Designing a minibinder for ribonuclease HII

Target, ribonuclease HII from Alphaproteobacteria: MRTRPDTALEEAARAEGFLRVAGVDEAGRGPIAGPLVAAAVILDPGAVPDGLDDSKRLSPARRAILREKIERTARWGVGVVDVATIDRVNVLQATFIAMREAMGDLLADLALIDGTMVPPGLNVPARAVVRGDARSASIAAASILAKELRDSMMRALAQQDPRFNWGKNKGYLTPEHRSALAQHGPTQHHRRTFAPVRDMLCPPGG

Starting binder: DEEELMRFILEVIKKYASSEKVLEELEKNMSEIFKKLLKEYKQLIKEGYSKRLAFITIEFELKQLIKEFQ

Predicted starting complex, target first:
Amino acid sequence: MRTRPDTALEEAARAEGFLRVAGVDEAGRGPIAGPLVAAAVILDPGAVPDGLDDSKRLSPARRAILREKIERTARWGVGVVDVATIDRVNVLQATFIAMREAMGDLLADLALIDGTMVPPGLNVPARAVVRGDARSASIAAASILAKELRDSMMRALAQQDPRFNWGKNKGYLTPEHRSALAQHGPTQHHRRTFAPVRDMLCPPGG
Amino acid sequence: DEEELMRFILEVIKKYASSEKVLEELEKNMSEIFKKLLKEYKQLIKEGYSKRLAFITIEFELKQLIKEFQ
Repeated sequence: MRTRPDTALEEAARAEGFLRVAGVDEAGRGPIAGPLVAAAVILDPGAVPDGLDDSKRLSPARRAILREKIERTARWGVGVVDVATIDRVNVLQATFIAMREAMGDLLADLALIDGTMVPPGLNVPARAVVRGDARSASIAAASILAKELRDSMMRALAQQDPRFNWGKNKGYLTPEHRSALAQHGPTQHHRRTFAPVRDMLCPPGG
Repeated sequence: DEEELMRFILEVIKKYASSEKVLEELEKNMSEIFKKLLKEYKQLIKEGYSKRLAFITIEFELKQLIKEFQ
């Protein structure tokens, strides 16, 4: 079951008359701590980096090499949504905010969005691409940028507070993260509306 | 490049500090803030991040630090 992303969707969109097709993906919907990050990438058809794949299938070393190549050869934007906003609106709406920010001034004329839903309020047509990071080269490139940027932010948070090992777990609820959360309590970087954190903050009978 | 990072830090502080009192507190701590962020910036560059991506991470980190003063 190993499909690899290619440029077929981008090429089809160009055949329809779209000139600047952006792939869009996010990182950080699942973690219980840290920001949500989205990226939007317009690949240059003459300079598509070799070896693009779903960011989660790449080694850290391969992902870093591809990040550098994408930055140098593509047009791209990013959006970052903090924990306070995630808690205020919910993670789905936060994802849409991050994606709109990533599309910002990119001047795309079509967006290919990983998943089943498209963000409302884009100024261009958008198409959901189920498992898009495995199918679309531009979505795969966006997945790499979003993950690499979010990982750097989680390492920065871990430098400020090493108790939760965020540099390694990236804010996901690993057994180690759950134990640290029980021992130290939630911090400002924990998503207070997510189940394990919420249950600690709003005990019954209070 | 340290000069450019310092200018960027000052821009972010001006953008996100909620009051003149918060600005004054950040300025009292500027030497330690700059030292910390310069170390992080140099590490990101060593890891191959572009200046553009590194500054986005530095801005994120600085926003968290500013919140602690507010």

All structures and binding effects described here are computed predictions, not measurements.

1. Q: What do E47R, F60I and Q64E do to the starting binder?
A: The modelled interaction gets much weaker. Binder position 47, in helix 2, trades a salt bridge with target Arg155 for a like-charge pairing. In helix 3, Glu64 similarly faces target Asp82, and Ile60 lacks phenylalanine's contacts with target Pro35 and Leu157. The starting binder remains the working design.

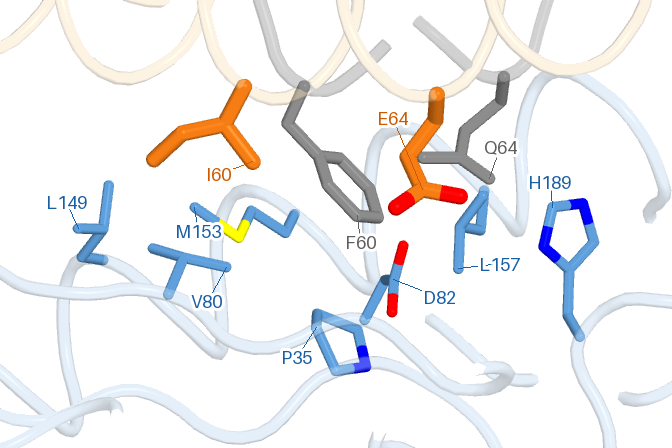
F60I and Q64E near target Pro35, Asp82 and Leu157, with old side chains gray, new ones orange and target residues blue. The close-ups each come from a single predicted structure, whose polar contacts are dashed; only those that persist from model to model count as bonds in the text.

2. Q: How do Y49F, L53M and F60Y fare?
A: Predicted binding is improved. In the binder's loop between helices 2 and 3, Phe49 gives up hydrogen bonds to target Glu148 and Arg155 but lies against Arg67, Glu148 and Ser152. In helix 3, Met53 adds target Leu145, while Tyr60 adds Val80 and Asp82. Broader packing may explain the shared gain. This becomes the working design.

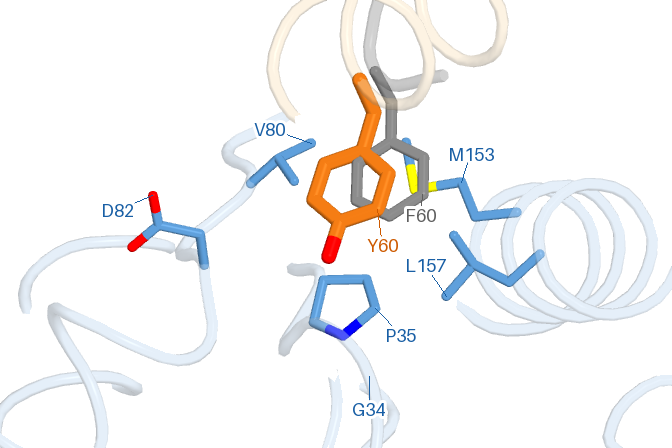
F60Y with target Pro35, Val80, Asp82, Met153 and Leu157.

3. Q: What follows from E40D, R52V and T57S?
A: The combination is predicted to be harmful. In binder helix 2, the shorter Asp40 only grazes target Ala156. In helix 3, Val52 cannot make arginine's hydrogen bond to the target Trp76 backbone, and Ser57 loses threonine's bond to target Ser152. Reduced reach may be the common problem.

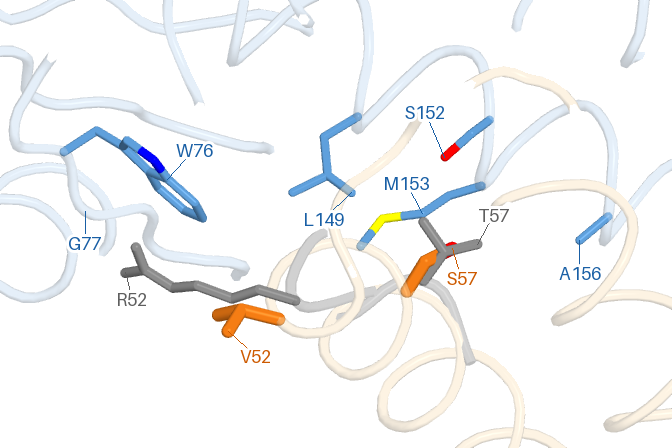
T57S and R52V with target Trp76, Ser152 and Met153.

4. Q: What about E47K, S50T and R52M?
A: Predicted binding is greatly reduced. Binder Lys47 replaces the salt bridge to target Arg155 with likely repulsion. In the loop, Thr50 retains just one of two hydrogen bonds to target Glu71. Met52 still touches target Trp76, but its side chain cannot donate a hydrogen bond.

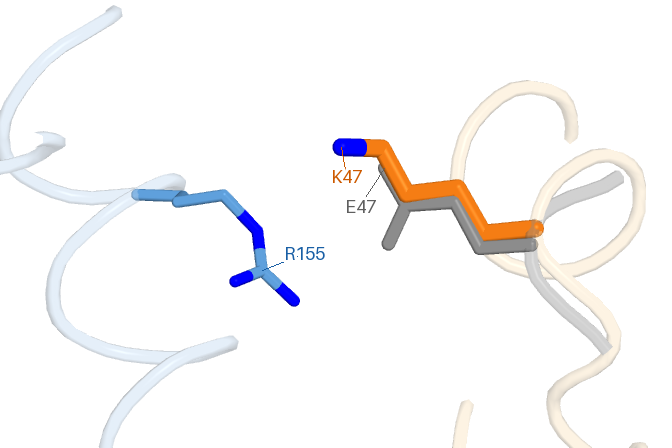
E47K beside target Arg155.

5. Q: How does the binder respond to E47R, F49K and Q64K?
A: Its modelled interaction gets far weaker. Binder Lys49 gains a salt bridge with target Glu148 but sits near Arg67 and Arg155, and binder Arg47 also approaches Arg155. Crowded positive charges probably outweigh the new pairing. Lys64 preserves contact with target His189.

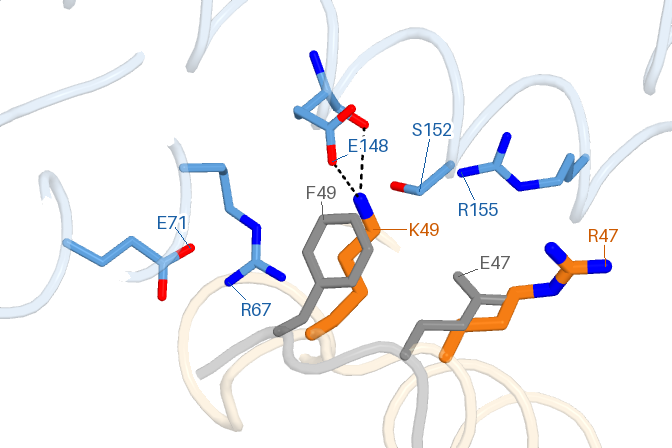
F49K and E47R among target Arg67, Glu148 and Arg155.

6. Q: What happens with K36N, E47Y and S50I?
A: Predicted binding is reduced. Binder Tyr47 rests against target Arg67 but offers no charge to pair with Arg155. Ile50 lacks serine's hydroxyl, leaving only a backbone hydrogen bond with target Glu71. Asn36, in helix 2, loses touch with target Gln160.

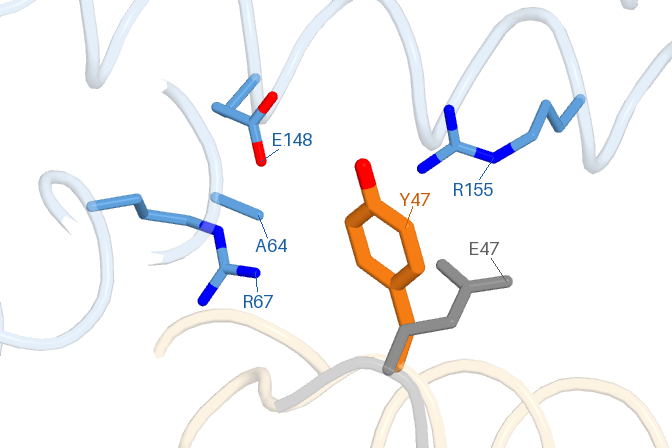
E47Y with target Arg67 and Arg155.

7. Q: How do K36M, E40V and F49E turn out?
A: They are predicted to be very harmful together. Binder Glu49 forms a salt bridge with target Arg155 and a hydrogen bond to Ser152, yet these apparently cannot replace the ring's packing. Met36 and Val40 also forfeit hydrogen bonds to target Gln160.

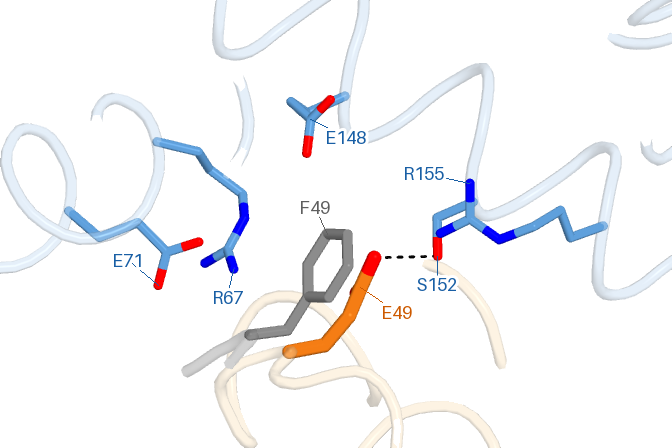
F49E with target Arg67, Ser152 and Arg155.

8. Q: What is the effect of S31P, K36D and E68K?
A: Predicted binding is essentially unchanged. Binder position 31, in helix 2, has no stable target contact either way. Asp36 lets go of target Gln160, and Lys68, in helix 3, touches target Gln188 without the former hydrogen bond. Both bonds seem dispensable. The working design stays.

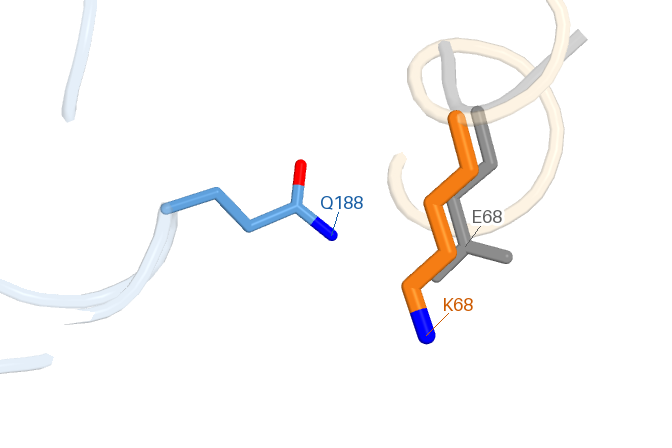
E68K beside target Gln188.

9. Q: Where do R52Q, M53F and K67M lead?
A: To a much weaker modelled interaction. The binder shifts: Gln52 and Phe53 leave target Trp76 for the stretch from Ile42 to Pro45. A rigid ring may fit poorly where flexible methionine lay. Met67, in helix 3, loses lysine's salt bridge with target Asp82.

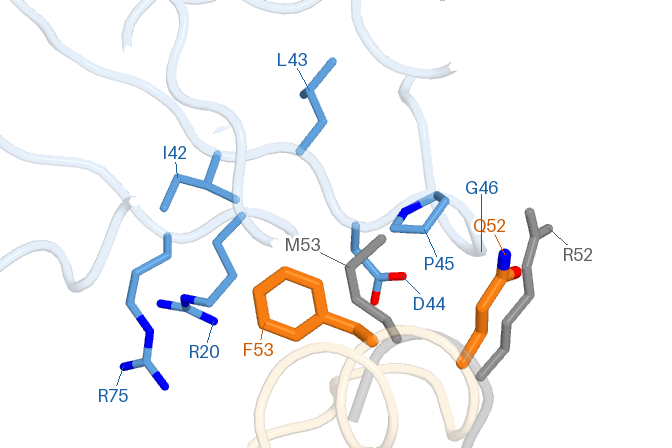
M53F and R52Q near target Ile42, Leu43, Asp44 and Pro45, with the old binder overlaid on the new pose.

10. Q: What comes of F49R, R52F and I56D?
A: Predicted binding is sharply reduced. No reliable pose emerges, so explanations are tentative. Asp56 would put a charge where the binder's helix 3 isoleucine meets hydrophobic target Trp76, Val78 and Leu149. Arg49 would approach target arginines, and Phe52 cannot supply the hydrogen bond to Trp76.

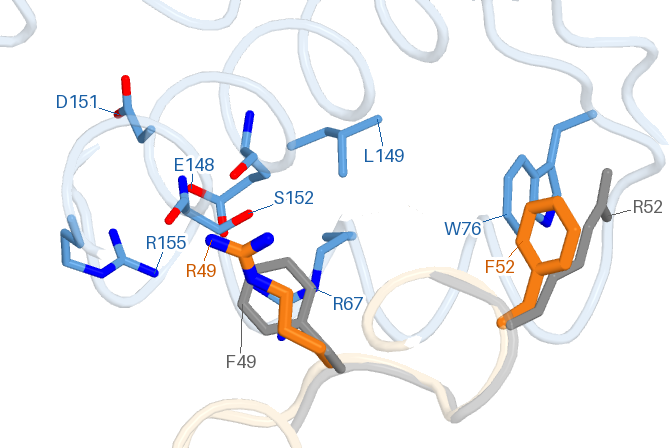
R52F and F49R overlaid on the earlier pose, with target Arg67, Trp76 and Arg155.

11. Q: What do R52V, Y60L and K67N bring?
A: The modelled interaction weakens greatly. The binder moves, and Leu60 meets target Val78 and Gly79 instead of tyrosine's patch around Pro35, Met153 and Leu157. That patch may need a ring. Val52 and Asn67 also lose their polar links to target Trp76 and Asp82, respectively.

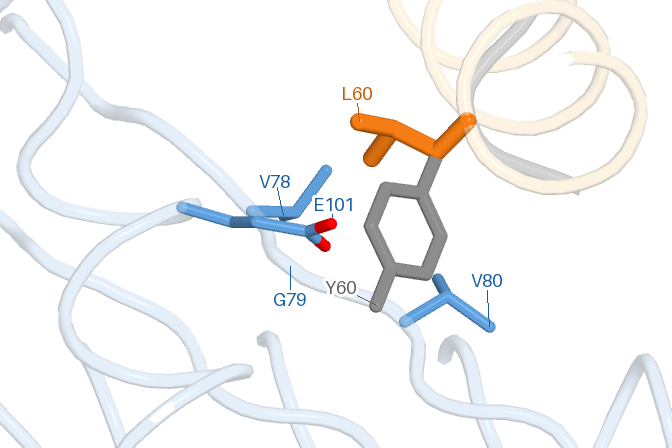
Y60L near target Val78, Gly79 and Val80, with the old binder overlaid on the new pose.

12. Q: How do E61M, L62V and E68P in helix 3 perform?
A: They are predicted to be helpful. Binder Met61 exchanges a hydrogen bond with target Gln160 for packing against Ala156 and Leu157, nonpolar partners that suit methionine. Neither Val62 nor Pro68 holds a target contact. Met61 is thus a plausible, though unisolated, cause. All three changes enter the working design.

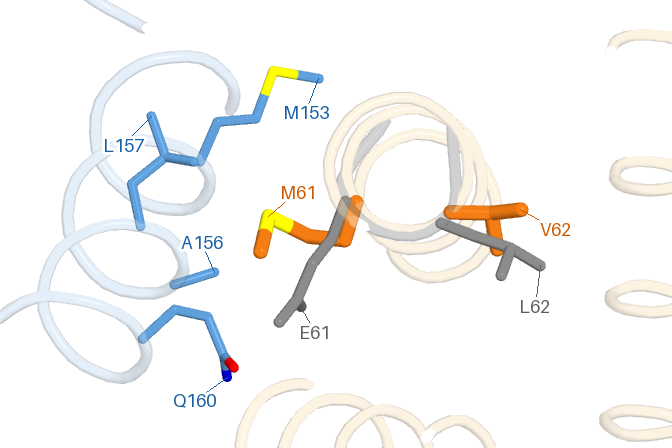
E61M and L62V with target Ala156, Leu157 and Gln160.

13. Q: What about E40L, R52K and Q64M?
A: The set is predicted to be harmless, with no clear gain. Binder Leu40 and Met64 keep touching target Ala156 and His189, respectively, and Met64 adds a backbone hydrogen bond with target Gln188. Lys52 stays against target Trp76 without arginine's hydrogen bond. None is kept.

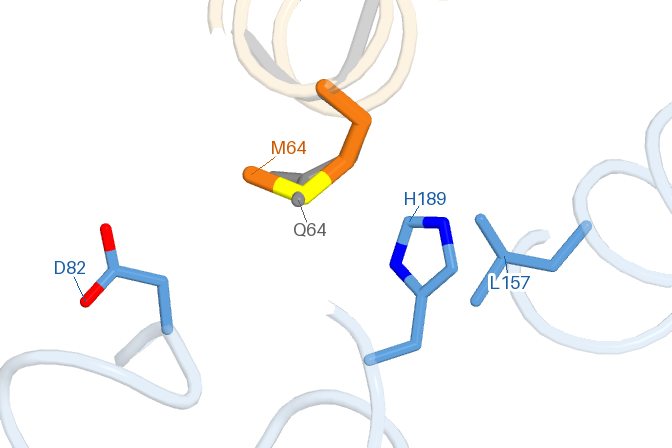
Q64M with target Asp82, Leu157 and His189.

14. Q: What happens with S18E, K36T and R52K?
A: Predicted binding is about the same. Binder loop position 18 has no lasting target contact, and position 36 only brushes target Gln160. Lys52 again lies against target Trp76, suggesting that a long, positive side chain suffices without the hydrogen bond. The working design stands.

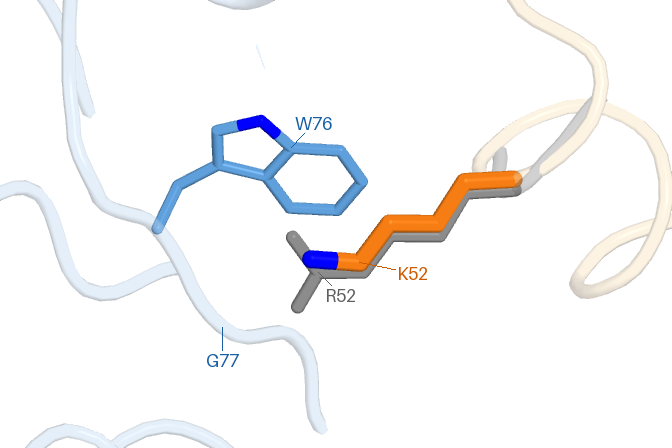
R52K beside target Trp76 and Gly77.

15. Q: How do K36Y, F49Q and K67R fare?
A: The modelled interaction gets weaker. Binder Gln49 hydrogen-bonds to target Ser152 but surrenders the ring's packing on Arg67 and Glu148, the likeliest cost. Tyr36 gains firmer contact with target Gln160 and binder Arg67 bonds to the target Gln188 backbone, apparently without compensating.

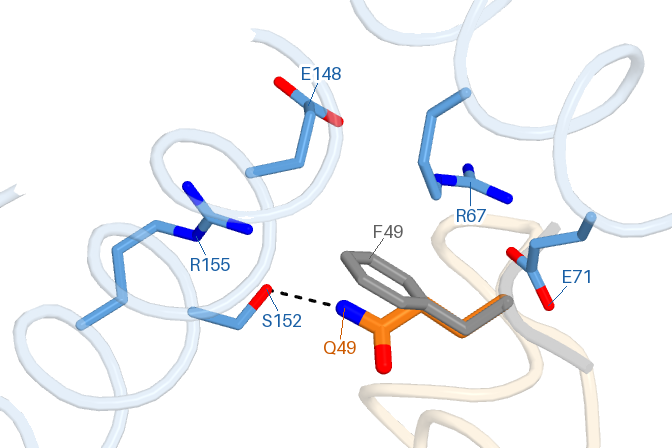
F49Q with target Arg67, Glu148 and Ser152.

16. Q: What results from F49V, I56G and L65F?
A: Predicted binding is reduced. Binder Val49 hardly reaches target Arg67 and Ser152. Gly56 has no side chain to cover target Trp76, Val78 and Leu149, and may also loosen its helix. Further along helix 3, Phe65 touches target Gln160 as leucine does.

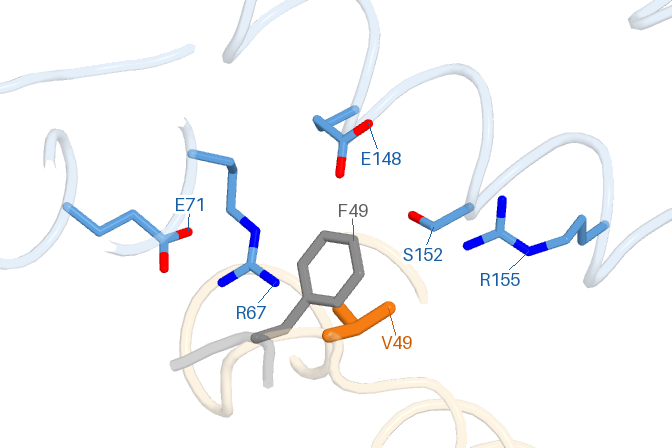
F49V with target Arg67, Ser152 and Arg155.

17. Q: What do M53K, Y60N and K67T do?
A: They are predicted to be severely harmful. The binder finds no dependable pose, so new contacts are unknown. Lys53 would bring positive charge near target Arg67, and small, polar Asn60 would probably leave target Pro35, Val80, Met153 and Leu157 poorly covered.

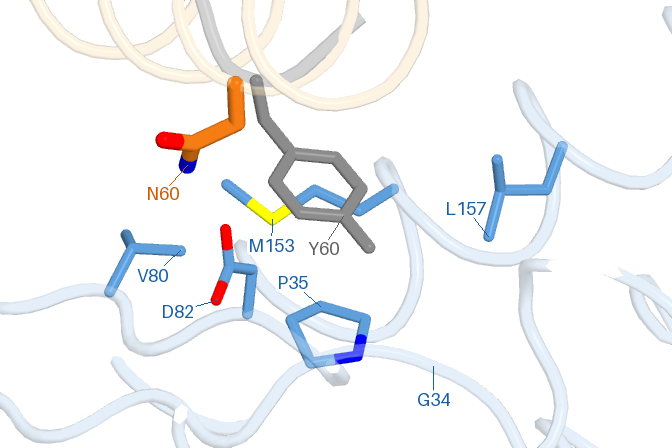
Y60N overlaid on the earlier pose, with target Pro35, Val80, Met153 and Leu157.

18. Q: How do L44N, R52W and Y60W turn out?
A: The modelled interaction is weaker. Binder Trp52 loses arginine's hold on target Trp76, a plausible cause. Trp60 retains most of tyrosine's packing and hydrogen-bonds to target Asp82, but drops Val80. Position 44, in helix 2, only skims target Ser152 either way.

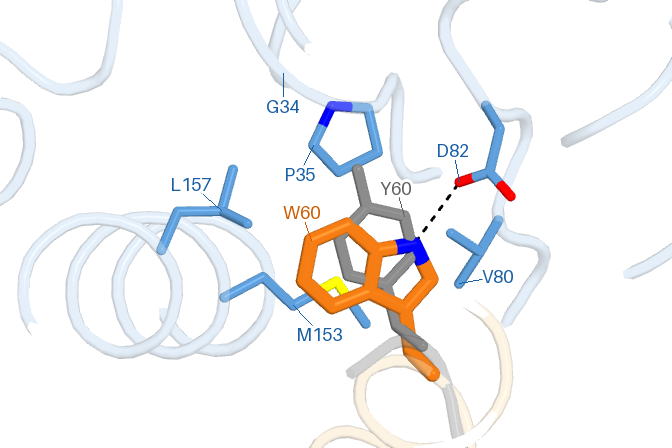
Y60W with target Pro35, Val80, Asp82 and Met153.

The best design by prediction is variant 12, carrying Y49F, L53M, F60Y, E61M, L62V and E68P: DEEELMRFILEVIKKYASSEKVLEELEKNMSEIFKKLLKEYKQLIKEGFSKRMAFITIEYMVKQLIKPFQ

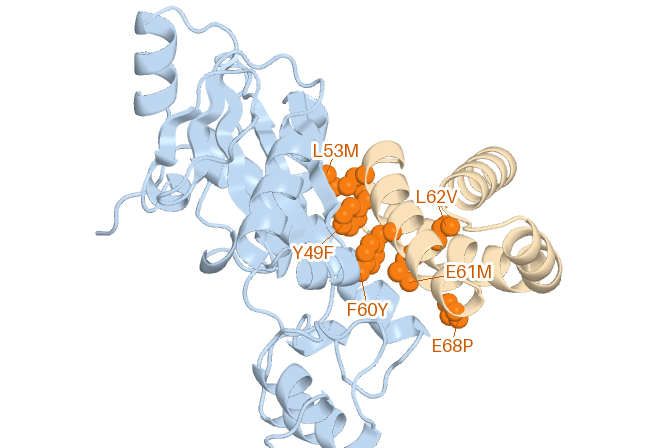
The final complex, with the target pale blue, the binder pale orange and side chains that differ from the start as orange spheres.

What does this target want from a binder? Every variant combines changes, so single-position preferences are inferences. The predictions favor a largely hydrophobic helix 3 face: Met53 and Ile56 around target Trp76, an aromatic ring such as Tyr60 against target Pro35, Val80, Met153 and Leu157, and Met61 against target Ala156 and Leu157. In the loop, they favor Phe49 lying across target Arg67, Glu148 and Ser152.

They also favor retaining polar partners: binder Glu47 for target Arg155, Ser50 for target Glu71, Thr57 for target Ser152, and arginine or lysine at 52 for target Trp76. Binder positions 36 and 68 look tolerant.

The predictions argue against positive charge at binder positions 47 and 49, replacing the rings at 49 and 60 with nonaromatic side chains, and putting charge into, or removing bulk from, the packing at 53 and 56.